Picture a methionine halfway along a helix, its flexible, greasy side chain out in the open, with an aspartate on one side and an arginine on the other. That's the residue to keep in mind today. It belongs to a YCII-related domain-containing protein from Spirosoma, and our binder is a small protein of 65 residues that sits over it. Everything I show you, the shapes and the effects alike, is computed by a model, and no experiment has confirmed any of it.

Here's the target: MQYVVHAYDHTDADALDRRMATRPAHLDYVRELKAKGQFVLGGALLDPVGQMIGSMLLLDLETEEQLADYLKSDPYIVQGVWDKVDVKPFRRADV

And here's the binder we start from, our first baseline: NIYNSPEFQHRIRRSRRHLIPELRRIARRENGGRPDAAVDDAVREAVEALSPREVIAAFARYFPL

The methionine is the target's M20. It shares a helix with the target's L16, D17, R23 and L27, and next door are a strand with G43 and A44 and a loop running from V49 to M52. The binder covers all this with its first helix, its third helix and its C-terminal tail.

The first variant carries two swaps, R11V and I56H. In the baseline, R11 on the binder's first helix lies against the target's L16 and hydrogen-bonds to the backbone of M52, while I56 on the third helix rests on V49, G50 and Q51. Following R11V and I56H, this binder is predicted to bind the target much more weakly. The model can't settle on a placement, so there are no new contacts to read. One likely factor is that valine can't make arginine's hydrogen bond, but the swaps come together and can't be separated. The baseline stays put.

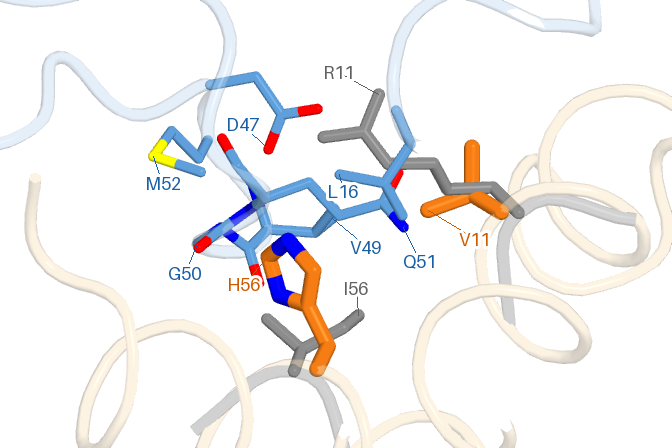
The R11V and I56H swaps laid onto the earlier design's pose, with old side chains in gray, new ones in orange, and target residues L16, V49, G50, Q51 and M52 among those in blue. Dashes in these pictures mark polar contacts in a single prediction; only those that persist from model to model count as bonds in the text.

Next, R14H and F63G. The binder's R14, on the first helix, makes salt bridges with the target's D14 and D17; F63, in the tail, covers M20 and R23. So here's the deal with the R14H and F63G variant: it's predicted to bind the target much worse. Again, no placement is reliable enough to give contacts. Glycine has no side chain to cover M20, which probably hurts, though R14H may share the blame. We keep the same baseline.

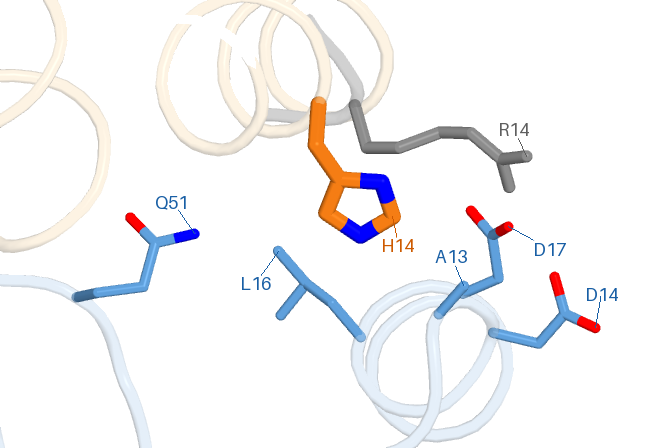
Close-up of the R14H swap, with target residues A13, D14, L16, D17 and Q51.

Now a quiet spot: I2V, in the binder's N-terminal loop, where I2 has no steady contact with the target. According to the prediction, I2V makes the binder no better or worse at holding the target. V2 has no steady contact either, although the neighboring Y3 now leans on the target's V49. Both side chains are greasy and similar in size, which may be why so little changes. The swap isn't carried forward.

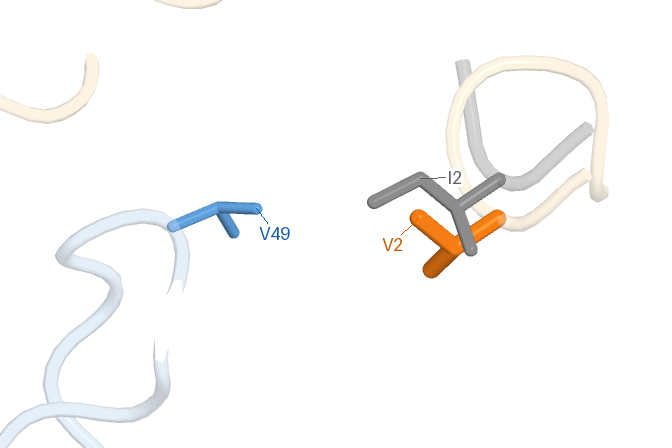
Close-up of the I2V swap, with target residue V49.

On to F8Y. The binder's F8, on the first helix, lies against the target's Q51. Following F8Y, this binder is predicted to bind the target about as strongly as before. Y8 only grazes Q51, and elsewhere H18 lets go of L16 and I56 lets go of V49. The ring is still there, and that may be enough to keep things level. The baseline remains F8.

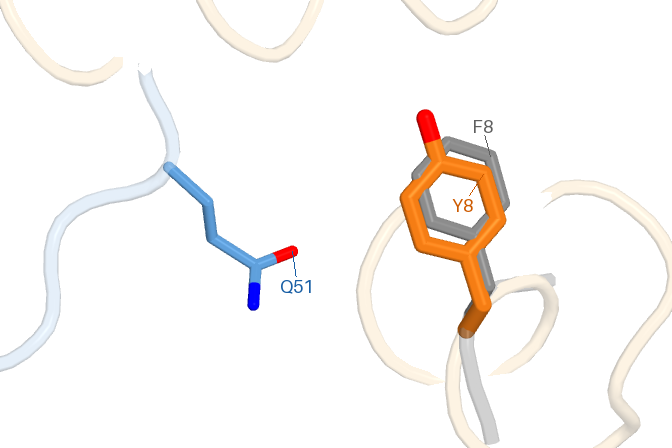
Close-up of the F8Y swap, with target residue Q51.

The next variant pairs R11L with R14Y. You've met both arginines: R11 reaches L16 and the backbone of M52, and R14 bridges to D14 and D17. So here's the deal with the R11L and R14Y variant: it's predicted to bind the target far worse. The model offers no dependable placement. Leucine is greasy enough for L16 but can't hydrogen-bond to M52, a plausible part of the loss, with R14Y tangled up in it. The baseline doesn't move.

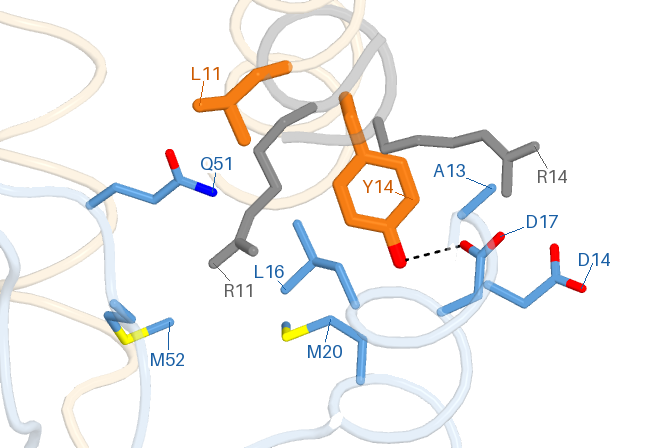
Close-up of the R14Y and R11L swaps, with target residues including D14, L16, D17, Q51 and M52.

Back to the tail, with F63Q on its own. F63 is the ring over the target's M20 and R23. According to the prediction, F63Q makes the binder worse at holding the target. Q63 still touches M20 and even gains a hydrogen bond to R23. My reading is that a polar, non-aromatic chain is a poorer partner for that methionine, and the new bond doesn't make up for it. F63 stays in the baseline.

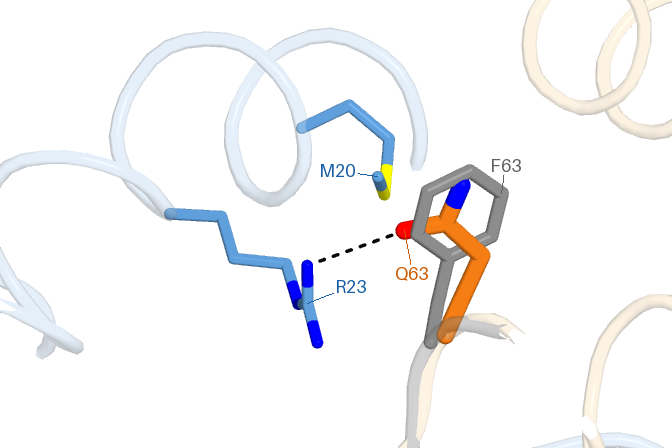
Close-up of the F63Q swap, with target residues M20 and R23.

Same position, different partner: R14V and F63W. The old R14 holds D14 and D17, and the old F63 covers M20 and R23. Following R14V and F63W, this binder is predicted to bind the target more strongly. V14 now rests on L16, W63 covers the same M20 and R23, and the binder's R17 picks up a salt bridge with D17. Some contacts go: H18 with L16, I56 with V49, F59 with M52. Tryptophan's larger aromatic surface may suit M20, but we can't split the credit between the swaps. Both go into the new baseline.

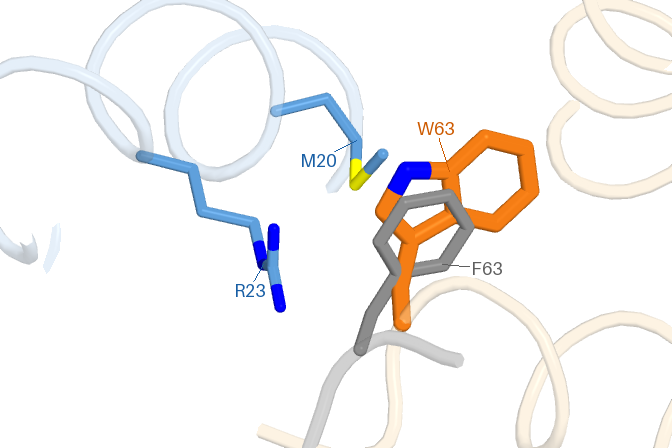
Close-up of the F63W swap, with target residues M20 and R23.

Now the binder's last residue, L65F. L65 hydrogen-bonds through its backbone to the target's R23. So here's the deal with the L65F variant: it's predicted to bind the target better. F65 keeps that backbone bond, and its ring now lies against L27 and G43, while I56 regains V49. A bigger greasy side chain probably covers more of this patch, and here the swap stands alone. F65 joins the baseline.

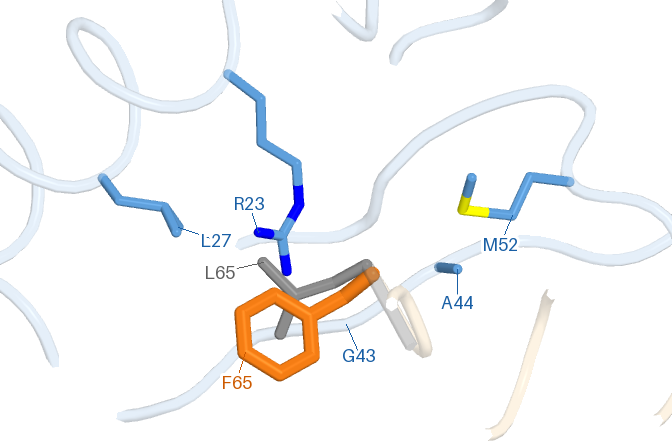
Close-up of the L65F swap, with target residues R23, L27, G43, A44 and M52.

Next, F59N, on the third helix. F59 sits against the target's L16 and M20. According to the prediction, F59N makes the binder much worse at holding the target. N59 just brushes M20, and F65 loses its backbone bond to R23. New contacts do appear, with R11 bonding to Q51, V14 reaching D17 and H18 touching A21, yet they don't rescue it. A small polar side chain is likely a poor replacement for a ring against greasy neighbors. F59 stays.

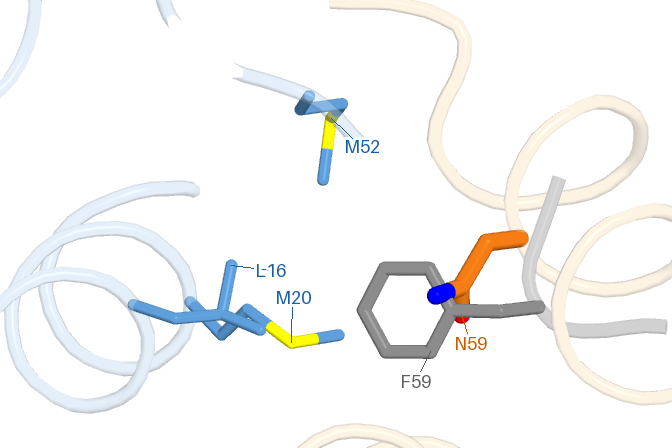
Close-up of the F59N swap, with target residues L16, M20 and M52.

One residue along is A60N. A60 has no steady contact with the target. Following A60N, this binder is predicted to bind the target about as strongly as before. N60 does gain a hydrogen bond to the backbone of G50, so the contacts alone would have suggested more. Perhaps the polar side chain gives up as much to water as it gains. The baseline keeps A60.

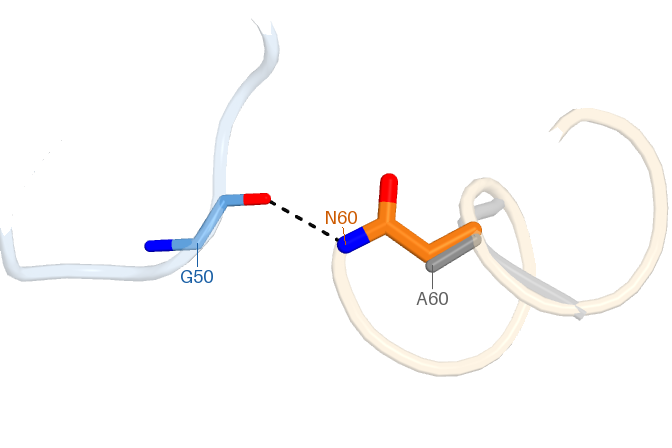
Close-up of the A60N swap, with target residue G50.

Then a pair, H18K and I56Y. The binder's H18 hydrogen-bonds to the target's D17 and touches M20; I56 rests on V49, G50 and Q51. So here's the deal with the H18K and I56Y variant: it's predicted to bind the target far worse. There's no trustworthy placement to read. Tyrosine is bulkier than isoleucine and may not fit against that loop, but lysine at 18 could matter just as much. Neither swap is kept.

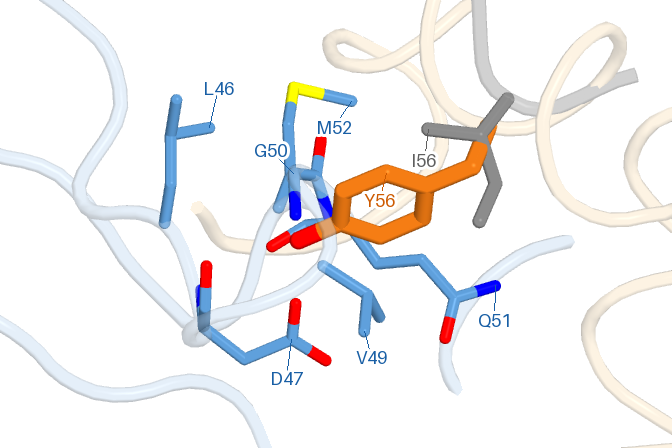
The I56Y swap laid onto the earlier design's pose, with target residues including V49, G50, Q51 and M52.

Now P21E, on the first helix, at a residue with no steady target contact. According to the prediction, P21E makes the binder better at holding the target. E21 doesn't touch the target either. The one gain is elsewhere, a hydrogen bond from R11 to Q51, and the contacts don't really explain the improvement. Still, E21 enters the baseline.

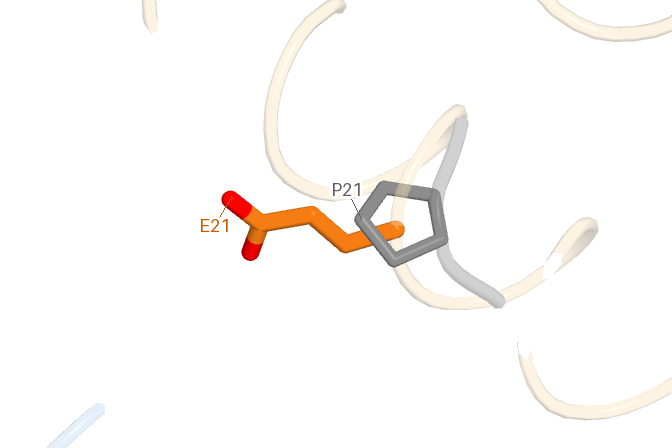
Close-up of the P21E swap, with no target residue close enough to be drawn.

The next variant has V14R and P64N. V14 rests on the target's L16, and P64, in the tail, lightly touches R23, A44 and M52. Following V14R and P64N, this binder is predicted to bind the target much more weakly. On paper it looks rich: R14 bridges to D14 and D17 and bonds to the backbone of A13, and N64 makes a backbone-to-backbone bond with A44. But H10 loses its bond to A13's backbone, R11 its bond to Q51, and F65 its hold on L27. Burying a charged side chain can cost more than its salt bridges return, which may be happening here. The baseline holds.

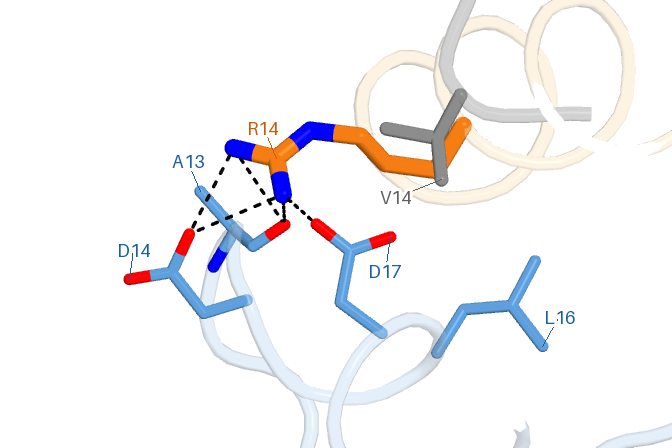
Close-up of the V14R swap, with target residues A13, D14, L16 and D17.

Here come R17K and W63L together. R17 makes a salt bridge with the target's D17, and W63 covers M20 and R23. So here's the deal with the R17K and W63L variant: it's predicted to bind the target worse. K17 keeps the salt bridge, while L63 only skims M20, R23 and M52. Y3 also leaves V49, and R11 leaves Q51. Losing the broad aromatic surface is the likelier culprit, though the pair doesn't prove it. R17 and W63 stay.

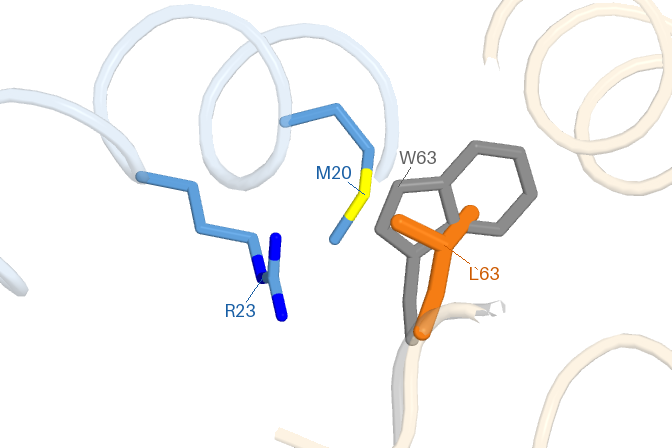
Close-up of the W63L swap, with target residues M20 and R23.

P64N returns, this time alone. P64 has those light touches on R23, A44 and M52. According to the prediction, P64N makes the binder worse at holding the target. N64 bonds backbone to backbone with A44, and F65 spreads onto the target's H26, V30 and F39. Those are all gains, so the contacts don't explain the loss. P64 stays.

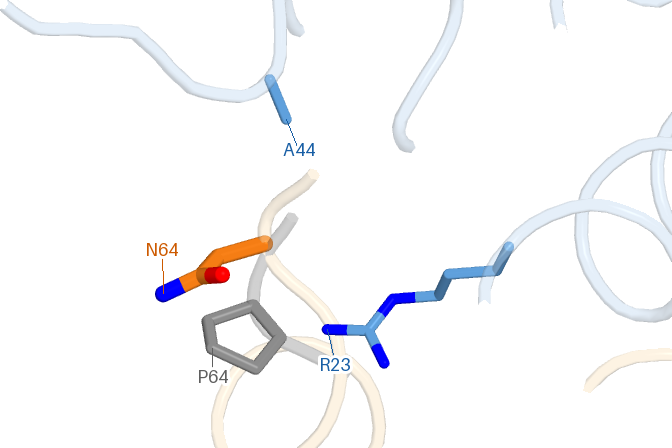
Close-up of the P64N swap, with target residues R23 and A44.

Now F8V with V14L. F8 lies against the target's Q51, and V14 against L16. Following F8V and V14L, this binder is predicted to bind the target much more weakly. V8 hardly meets Q51, R11 loses Q51 as well, and L14 touches both L16 and D17. Valine is smaller than phenylalanine and has no ring, so the Q51 side probably suffers, but L14 can't be cleared. The baseline is unchanged.

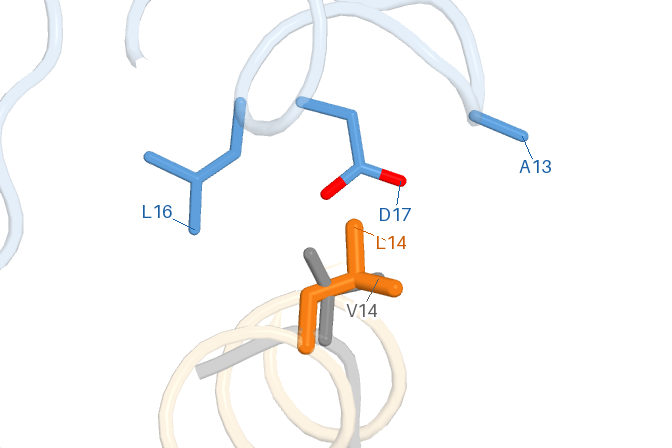
Close-up of the V14L swap, with target residues A13, L16 and D17.

And R28A with P64N. R28, on the first helix, has no steady target contact, and P64 you know. So here's the deal with the R28A and P64N variant: it's predicted to bind the target worse. A28 touches nothing, N64 again bonds to A44's backbone, and F65 again spreads onto H26, V30 and F39. That's the pattern P64N shows alone, so P64N may well account for the drop, for reasons the contacts don't reveal. Neither swap is kept.

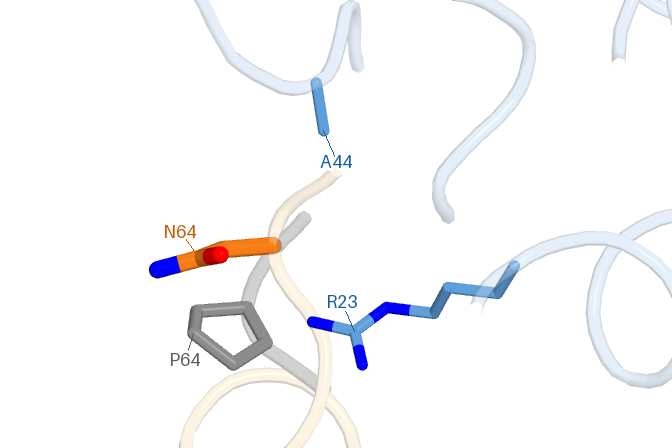
Close-up of the P64N swap in the variant that also carries R28A, with target residues R23 and A44.

So the best design is the baseline we end on, the starting binder with R14V, F63W, L65F and P21E, and it's predicted to bind far better than the start. Here it is: NIYNSPEFQHRIRVSRRHLIEELRRIARRENGGRPDAAVDDAVREAVEALSPREVIAAFARYWPF

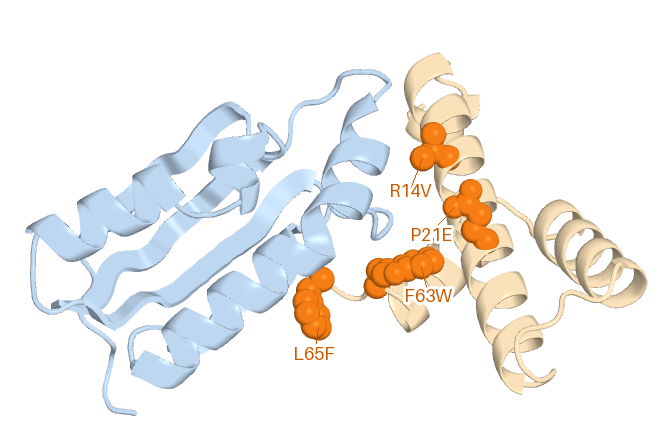
The whole final complex, with the target in pale blue, the binder in pale orange, and the side chains that differ from the start as orange spheres.

What does this target want, then? Around M20, the predictions favor aromatic rings on the binder. F59 is the clearest case, since asparagine alone costs a great deal. At 63, glutamine alone hurts, and tryptophan is in the best design, though it arrived with R14V. At 65, phenylalanine earns its place by itself, resting on L27 and G43.

Beside L16, the predictions favor a modest greasy residue at 14. Putting arginine back alongside P64N costs more than P64N alone, so salt bridges to D14 and D17 don't guarantee a gain. At 17, R17 does pair with D17, and lysine keeps that contact, but it was never tried alone.

Along the V49 to M52 loop, keep R11, which can hydrogen-bond, and greasy I56. Every replacement there does badly, but always in company, so hold that advice a little loosely. The same goes for H18, which bonds to D17. At 8, a ring seems to be enough, since tyrosine does as well as phenylalanine.

Leave P64 alone, and take E21 as a helpful swap we can't explain. Above all, avoid trading a greasy side chain over M20 for a polar one, and don't trust a new hydrogen bond on sight: Q63, N60 and N64 each gain one, and none is predicted to bind better.